Target, an OsmC family protein from an Acidimicrobiia bacterium: MMRIQVDQVDGRRFKVAARGVELIVDDTMEAGGPGDGFRPSELLMGALATCMAGTMLTFARNQDIPVHGISIFVEDETAEHPERIGTMVVDMKVAADATDRQVRSLERVAAACKIHNTLERSPDIQLAFTVKS

Starting binder, a nanobody (VHH) of 119 residues: QVKLQESGGGLVQPGGSLRLSCASSVPVSSFLVIGWYRQAPGKQRELVAGIFLGGATDYADSVKGRFTISRDDAKNTVFLQMNSLTTEDTAVYYCNAMLMRDFVLTYYWGQGTQVTVSS

The site lay mainly on two helical stretches of the target. One supplied Thr50, Cys51, Gly54, Thr55, Thr58, Phe59, Asn62 and Gln63, a mixture of small, polar and aromatic residues. The other supplied Arg101, Arg104, Ser105, Arg108, Val109, Ala111, Ala112, Lys114, His116 and Asn117, setting positive charges beside small nonpolar groups. Met2 contributed from a loop.

Every structure and binding outcome here came from computation, with no experimental measurement behind it. Residues are numbered sequentially along each chain, without an antibody numbering scheme. Each round edited the baseline, meaning the best design up to that point. The first baseline was the starting nanobody, which could not be placed on the target with confidence.

## Round 1: G54L

With G54L, predicted binding to the target improved. Replacing glycine with leucine in the binder's CDR2 gave a model with a defined pose, in which Leu54 rested against the target's Ala111, Ala112 and His116. Two alanine methyl groups and a histidine ring make a reasonable seat for an aliphatic side chain. With no reliable earlier pose for comparison, however, it was uncertain whether this packing caused the gain. G54L was carried forward.

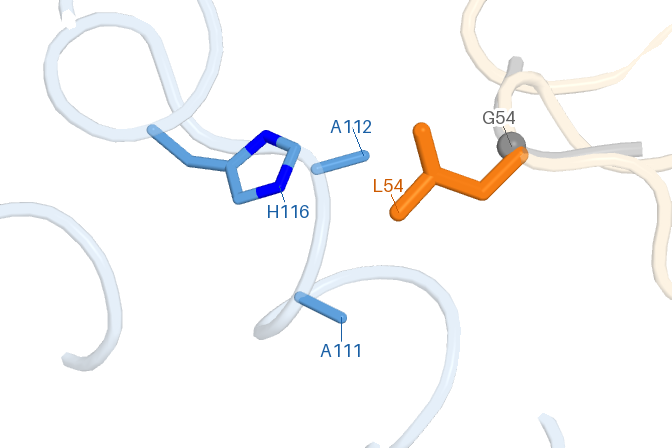
G54L beside the target's Ala111, Ala112 and His116, with the old side chain in gray, the new one in orange and target residues in blue, as in all the close-ups. These views use one predicted model apiece and draw its polar contacts as dashes; some don't hold up in repeat predictions, and the text doesn't count them.

## Round 2: D58E

The binding prediction for D58E was essentially unchanged from the baseline. In CDR2, the binder's Asp58 had lain against the target's Arg101 and formed salt bridges with both Arg101 and Arg104. Glutamate, longer by one methylene, paired with Arg104 and Arg108 and leaned on the latter. The arginine cluster apparently offered partners to an acid of either length, making the exchange an even one. Asp58 stayed.

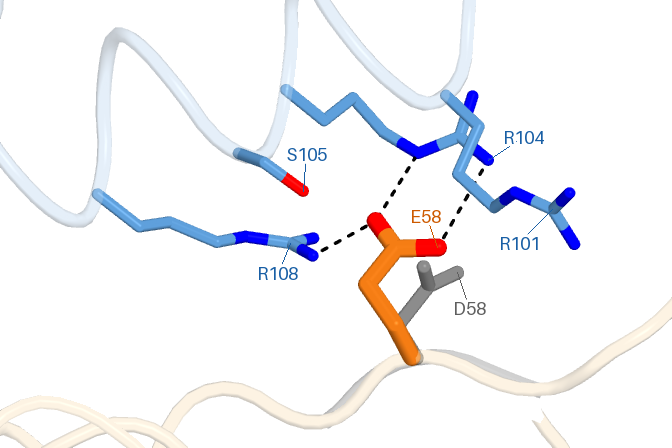
D58E with the target's Arg101, Arg104, Ser105 and Arg108.

## Round 3: V104Q

Given V104Q, the variant was expected to bind about as well as the baseline. The binder's Val104, in CDR3, only grazed the target's Thr58, and glutamine did the same. A side chain so marginal to the interface probably had little to lose by becoming polar, and the new amide found no evident partner. The edit was not kept.

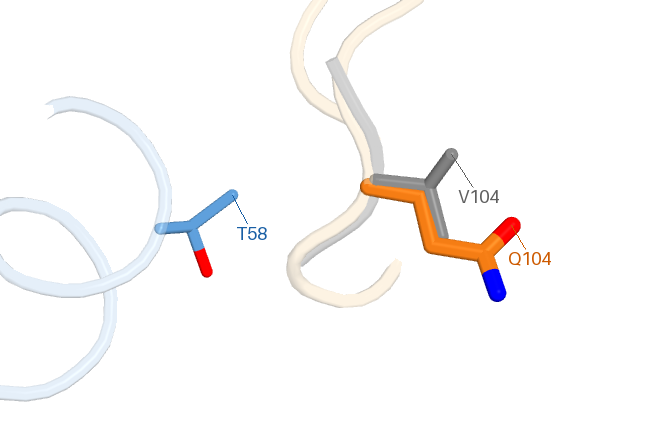
V104Q near the target's Thr58.

## Round 4: A56Y

When A56Y was introduced, predicted binding worsened. The binder's Ala56, in CDR2, had sat against the target's Arg108, whereas the tyrosine variant could not be positioned reliably. Aromatic rings often stack well on arginine, but they need room to do so, and a space that suited a methyl group may have been too tight for a phenol. Ala56 was retained.

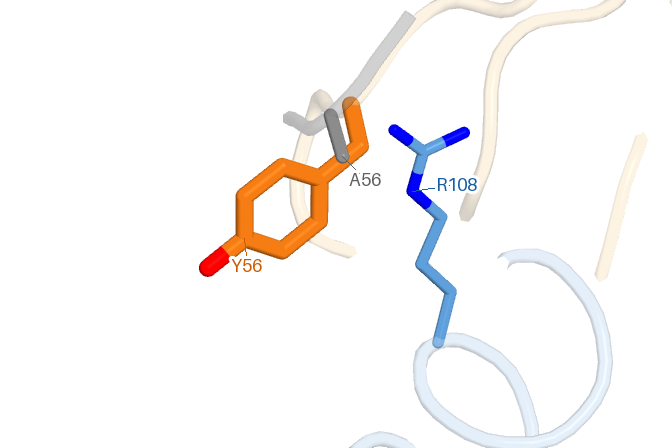
A56Y next to the target's Arg108.

## Round 5: Y107Q

For Y107Q, the prediction was stronger binding than the baseline. Tyr107, in the binder's CDR3, had made a hydrogen bond to the target's Gln63, and glutamine bonded to the neighboring Asn62 instead. Two contacts also appeared elsewhere, with the binder's Leu47 meeting the target's Arg101 and the binder's Met98 meeting the target's Phe59.

Side-chain amides can both donate and accept hydrogen bonds, which makes glutamine a natural partner for asparagine. Since one hydrogen bond simply replaced another, the gain may also have reflected better seating of the nanobody once the bulky ring was gone. Y107Q joined G54L in the baseline.

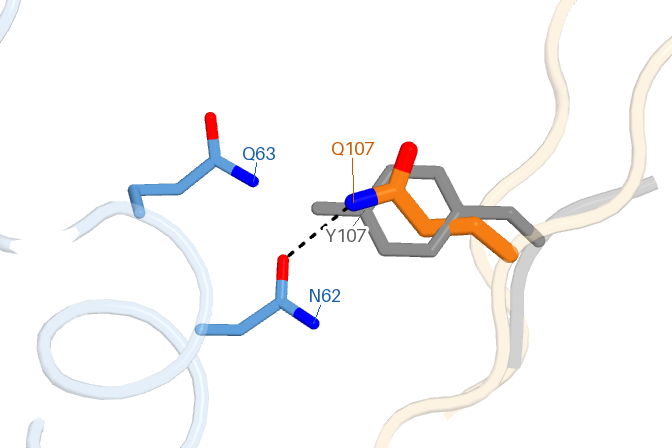
Y107Q with the target's Asn62 and Gln63.

## Round 6: D58V/Y59I

The D58V/Y59I variant was expected to fall far short of the baseline in binding. Before these CDR2 edits, the binder's Asp58 had formed salt bridges with the target's Arg101 and Arg104, while its Tyr59 had made a backbone hydrogen bond to that same Arg101. Afterward, no dependable pose emerged.

Valine cannot pair with arginine, so the missing charge was a plausible cause. Two adjacent β-branched residues might also have disturbed the local backbone. Because the edits came together, the loss could not be assigned to either, and both were discarded.

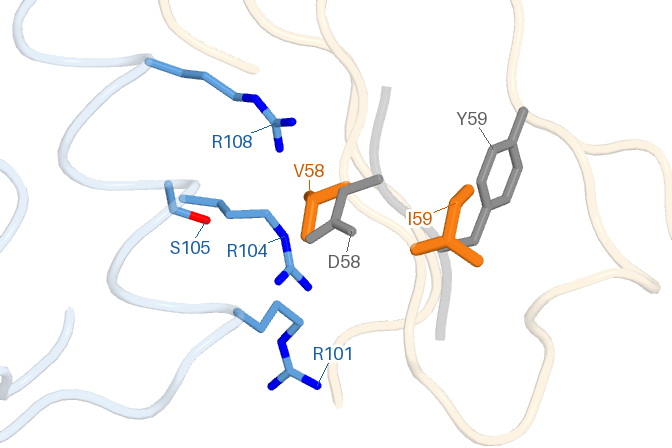
D58V/Y59I with the target's Arg101, Arg104, Ser105 and Arg108.

## Round 7: L32F

With L32F, binding was predicted to weaken. The binder's Leu32, in CDR1, had contacted the target's Val109. Phenylalanine kept that contact and reached Thr55 and Ala112 as well, but the binder's Met100 lost its own contact with Thr55. The rigid ring may have intruded on space that the methionine used better. Touching more of the target did not amount to a better fit, and Leu32 remained.

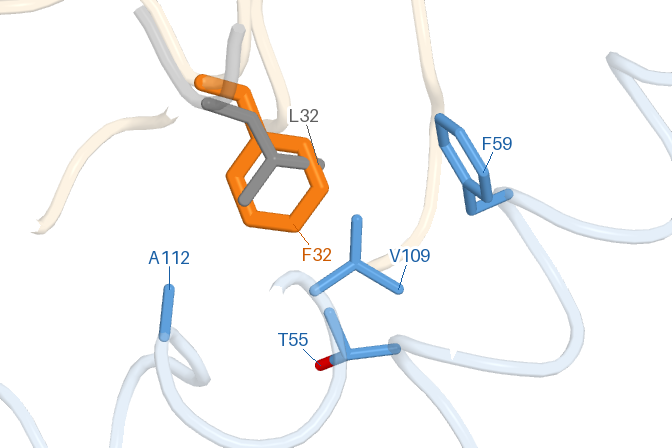
L32F among the target's Thr55, Phe59, Val109 and Ala112.

## Round 8: V104T

The prediction for V104T was about level with the baseline. Threonine resembles valine in shape, with a hydroxyl in place of one methyl, and it brushed the target's Thr58 just as lightly. The binder's Leu47 lost contact with the target's Arg101, at no evident cost. Together with round 3, this suggested that binder position 104 contributed little to recognition. The baseline was left as it was.

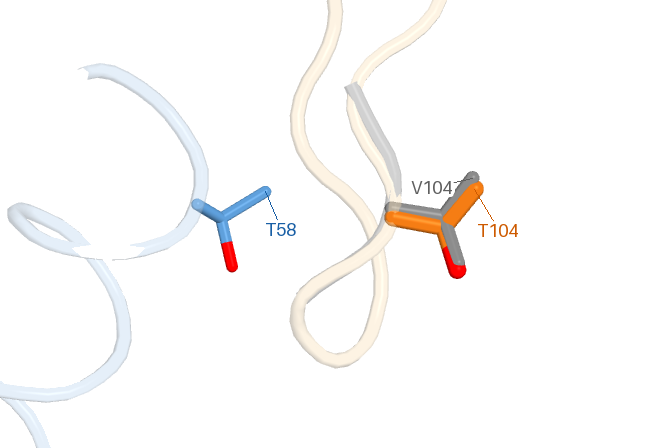
V104T near the target's Thr58.

## Round 9: D58E

Given D58E again, now alongside Gln107, the variant was expected to match the baseline. The binder's salt bridges once more moved from the target's Arg101 and Arg104 to Arg104 and Arg108, although this time Glu58 lay against Arg101 and Arg104. Similar results in two backgrounds supported the inference that the exact choice of arginine partners mattered little. Aspartate was again retained.

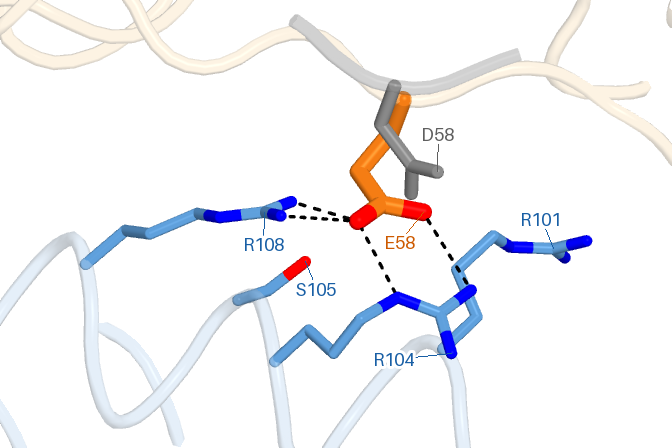
D58E shown against the target's Arg101, Arg104, Ser105 and Arg108.

## Round 10: A56D/M100I

When A56D/M100I was tried, predicted binding declined. In the binder's CDR2, Asp56 preserved alanine's contact with the target's Arg108 and added a salt bridge to it. In CDR3, Met100 had spanned the target's Thr55 and Thr58, whereas the shorter, branched isoleucine reached only Thr58. The binder's Leu47 also parted from the target's Arg101, and its Leu54 from the target's Ala112.

The lost packing may have outweighed the new ion pair, or the aspartate may itself have shifted CDR2 unfavorably. The pair of edits did not separate these possibilities, and neither was kept.

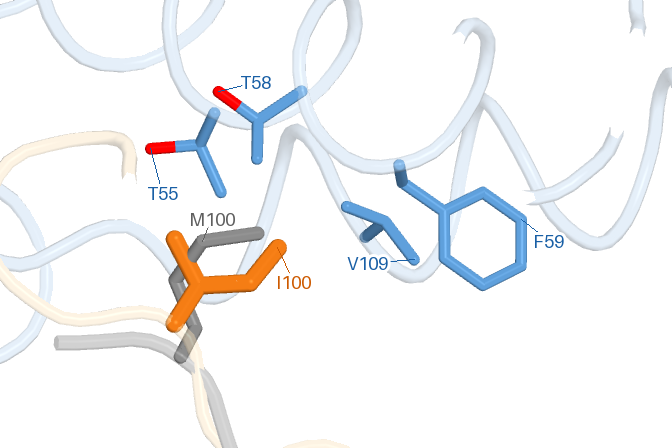
M100I with the target's Thr55, Thr58, Phe59 and Val109.

## Round 11: L54G

For the reversion L54G, computed binding was about the same as the baseline. The binder's Leu54 had covered the target's Ala111, Ala112 and His116, while glycine made no consistent contact. The contacts did not explain why this loss was tolerated when the opposite edit had helped in round 1. Possibly Gln107 now supported the pose well enough to make the leucine dispensable. With no gain from removing it, Leu54 stayed.

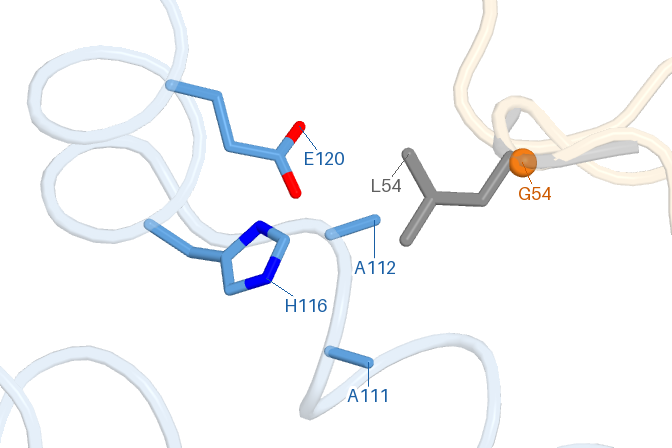
L54G with the target's Ala111, Ala112, His116 and Glu120.

## Round 12: L105Y

The L105Y variant was expected to bind far more weakly than the baseline. Leu105, in the binder's CDR3, had nestled against the target's Asn62, and with tyrosine the model no longer settled on a credible pose. A longer, rigid ring with a polar tip may not have fitted against the helix there. Its neighbor at binder position 104 had tolerated both substitutions tried, so closeness in sequence was a poor guide to sensitivity. The edit was dropped.

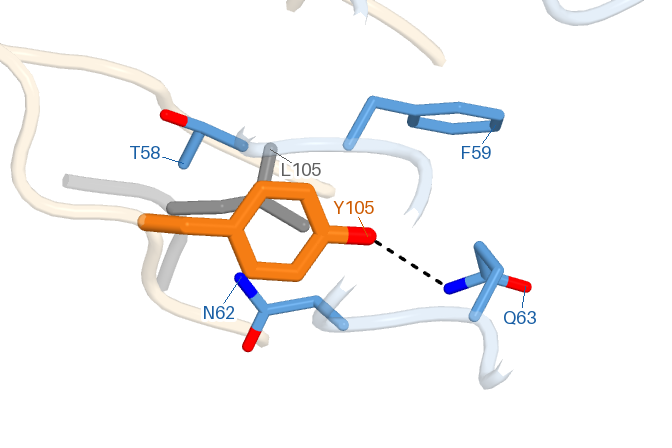
L105Y with the target's Thr58, Phe59, Asn62 and Gln63.

## Round 13: Y59D

With Y59D, predicted binding stayed about where it was. Both tyrosine and aspartate at this CDR2 position of the binder made a backbone hydrogen bond to the target's Arg101. A main-chain interaction can survive a drastic change of side chain, and the added acid formed no salt bridge to the target. This made D58V the likelier source of the loss in round 6, although Y59I was never tested alone. Tyr59 was retained.

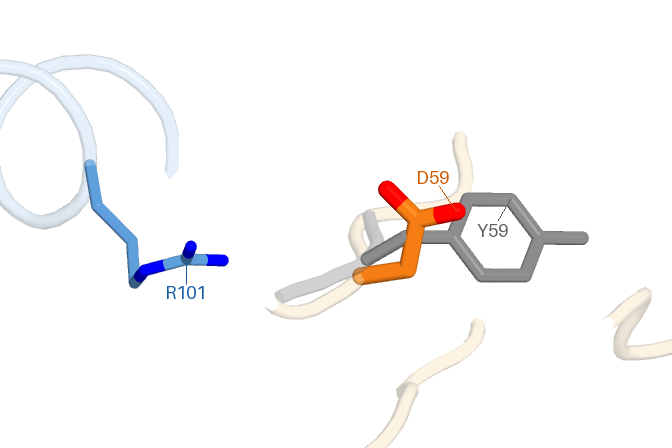
Y59D beside the target's Arg101.

## Round 14: L32I/F103W

The prediction for L32I/F103W was an improvement over the baseline. In the binder's CDR1, Ile32 kept leucine's contact with the target's Val109 and added Ala112. In CDR3, Phe103 had lain over the target's Cys51, Gly54 and Thr55. Trp103 retained the last two, along with the backbone hydrogen bond to the target's Thr58. The binder's Met100 also gained a contact with the target's Phe59.

Unlike phenylalanine in round 7, isoleucine reached Ala112 while Met100 remained on the target's Thr55. A helical glycine, for its part, leaves a shallow surface that can suit a broad indole ring. Either edit or both could have produced the gain, and they were carried forward together.

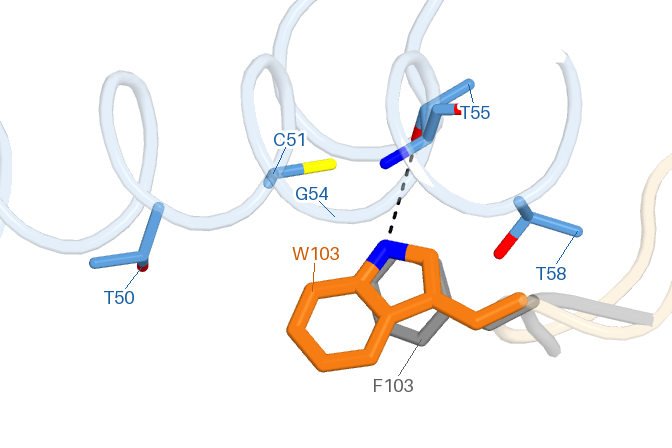
F103W with the target's Thr50, Cys51, Gly54, Thr55 and Thr58.

## Round 15: F52R

Given F52R, the variant was expected to bind much less well than the baseline. The binder's Phe52, in CDR2, had packed against the target's Ser105, Arg108 and Val109, and the arginine variant yielded no trustworthy pose. The edit removed a flat hydrophobic surface and introduced a positive charge near the target's arginines. Lost packing and electrostatic repulsion probably both contributed. Phe52 was kept.

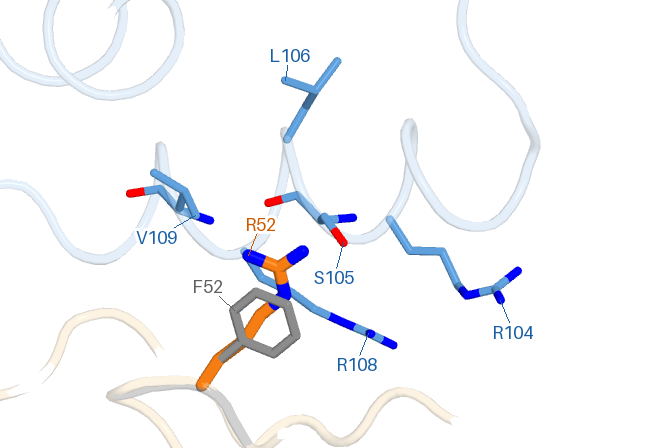
F52R, with the variant laid onto the earlier design's pose, near the target's Arg104, Ser105, Leu106, Arg108 and Val109.

## The resulting design

The best design overall came from round 14 and carried L32I/G54L/F103W/Y107Q. It was predicted to bind far better than the starting nanobody, although its modelled interface was only moderately confident.

Its sequence: QVKLQESGGGLVQPGGSLRLSCASSVPVSSFIVIGWYRQAPGKQRELVAGIFLLGATDYADSVKGRFTISRDDAKNTVFLQMNSLTTEDTAVYYCNAMLMRDWVLTQYWGQGTQVTVSS

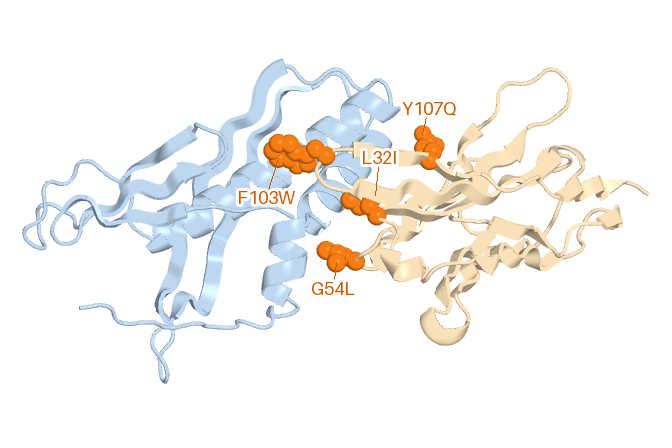
The whole final complex, with the target in pale blue, the binder in pale orange and the side chains that differ from the start as orange spheres.

## What the target asks of a binder

Along the arginine-rich helix, the predictions favored hydrophobic packing with an acid beside it. The binder's Phe52 covered the target's Ser105, Arg108 and Val109, while a compact aliphatic residue, Ile32, met Val109 and Ala112. The binder's Leu53 and Leu54 extended this cover around Ala112, though Leu54 was dispensable in a later background. Small Ala56 and the backbone of Thr57 suited the target's Arg108, and either aspartate or glutamate at binder position 58 paired with its Arg104. The binder's Asp102 formed a salt bridge with the target's Lys114, and its framework Lys64 lay near the like-charged Arg104, but neither was varied.

Along the other helix, the predictions favored CDR3 side chains that fitted closely. The binder had an aromatic residue at 103 over the target's Gly54 and Thr55, flexible Met100 across Thr55, Thr58 and Phe59, and Met98 on Phe59. Its Leu105 lay against the target's Phe59 and Asn62, and the amide of its Gln107 bonded to Asn62. Binder positions 59 and 104 tolerated the single edits tried but gained nothing from them.

The predictions argued against aromatic rings at binder positions 32, 56 and 105, and against arginine at 52. They also disfavored D58V/Y59I and A56D/M100I, each judged only as a pair. Extra contacts or an extra salt bridge brought no predicted benefit when packing elsewhere was lost.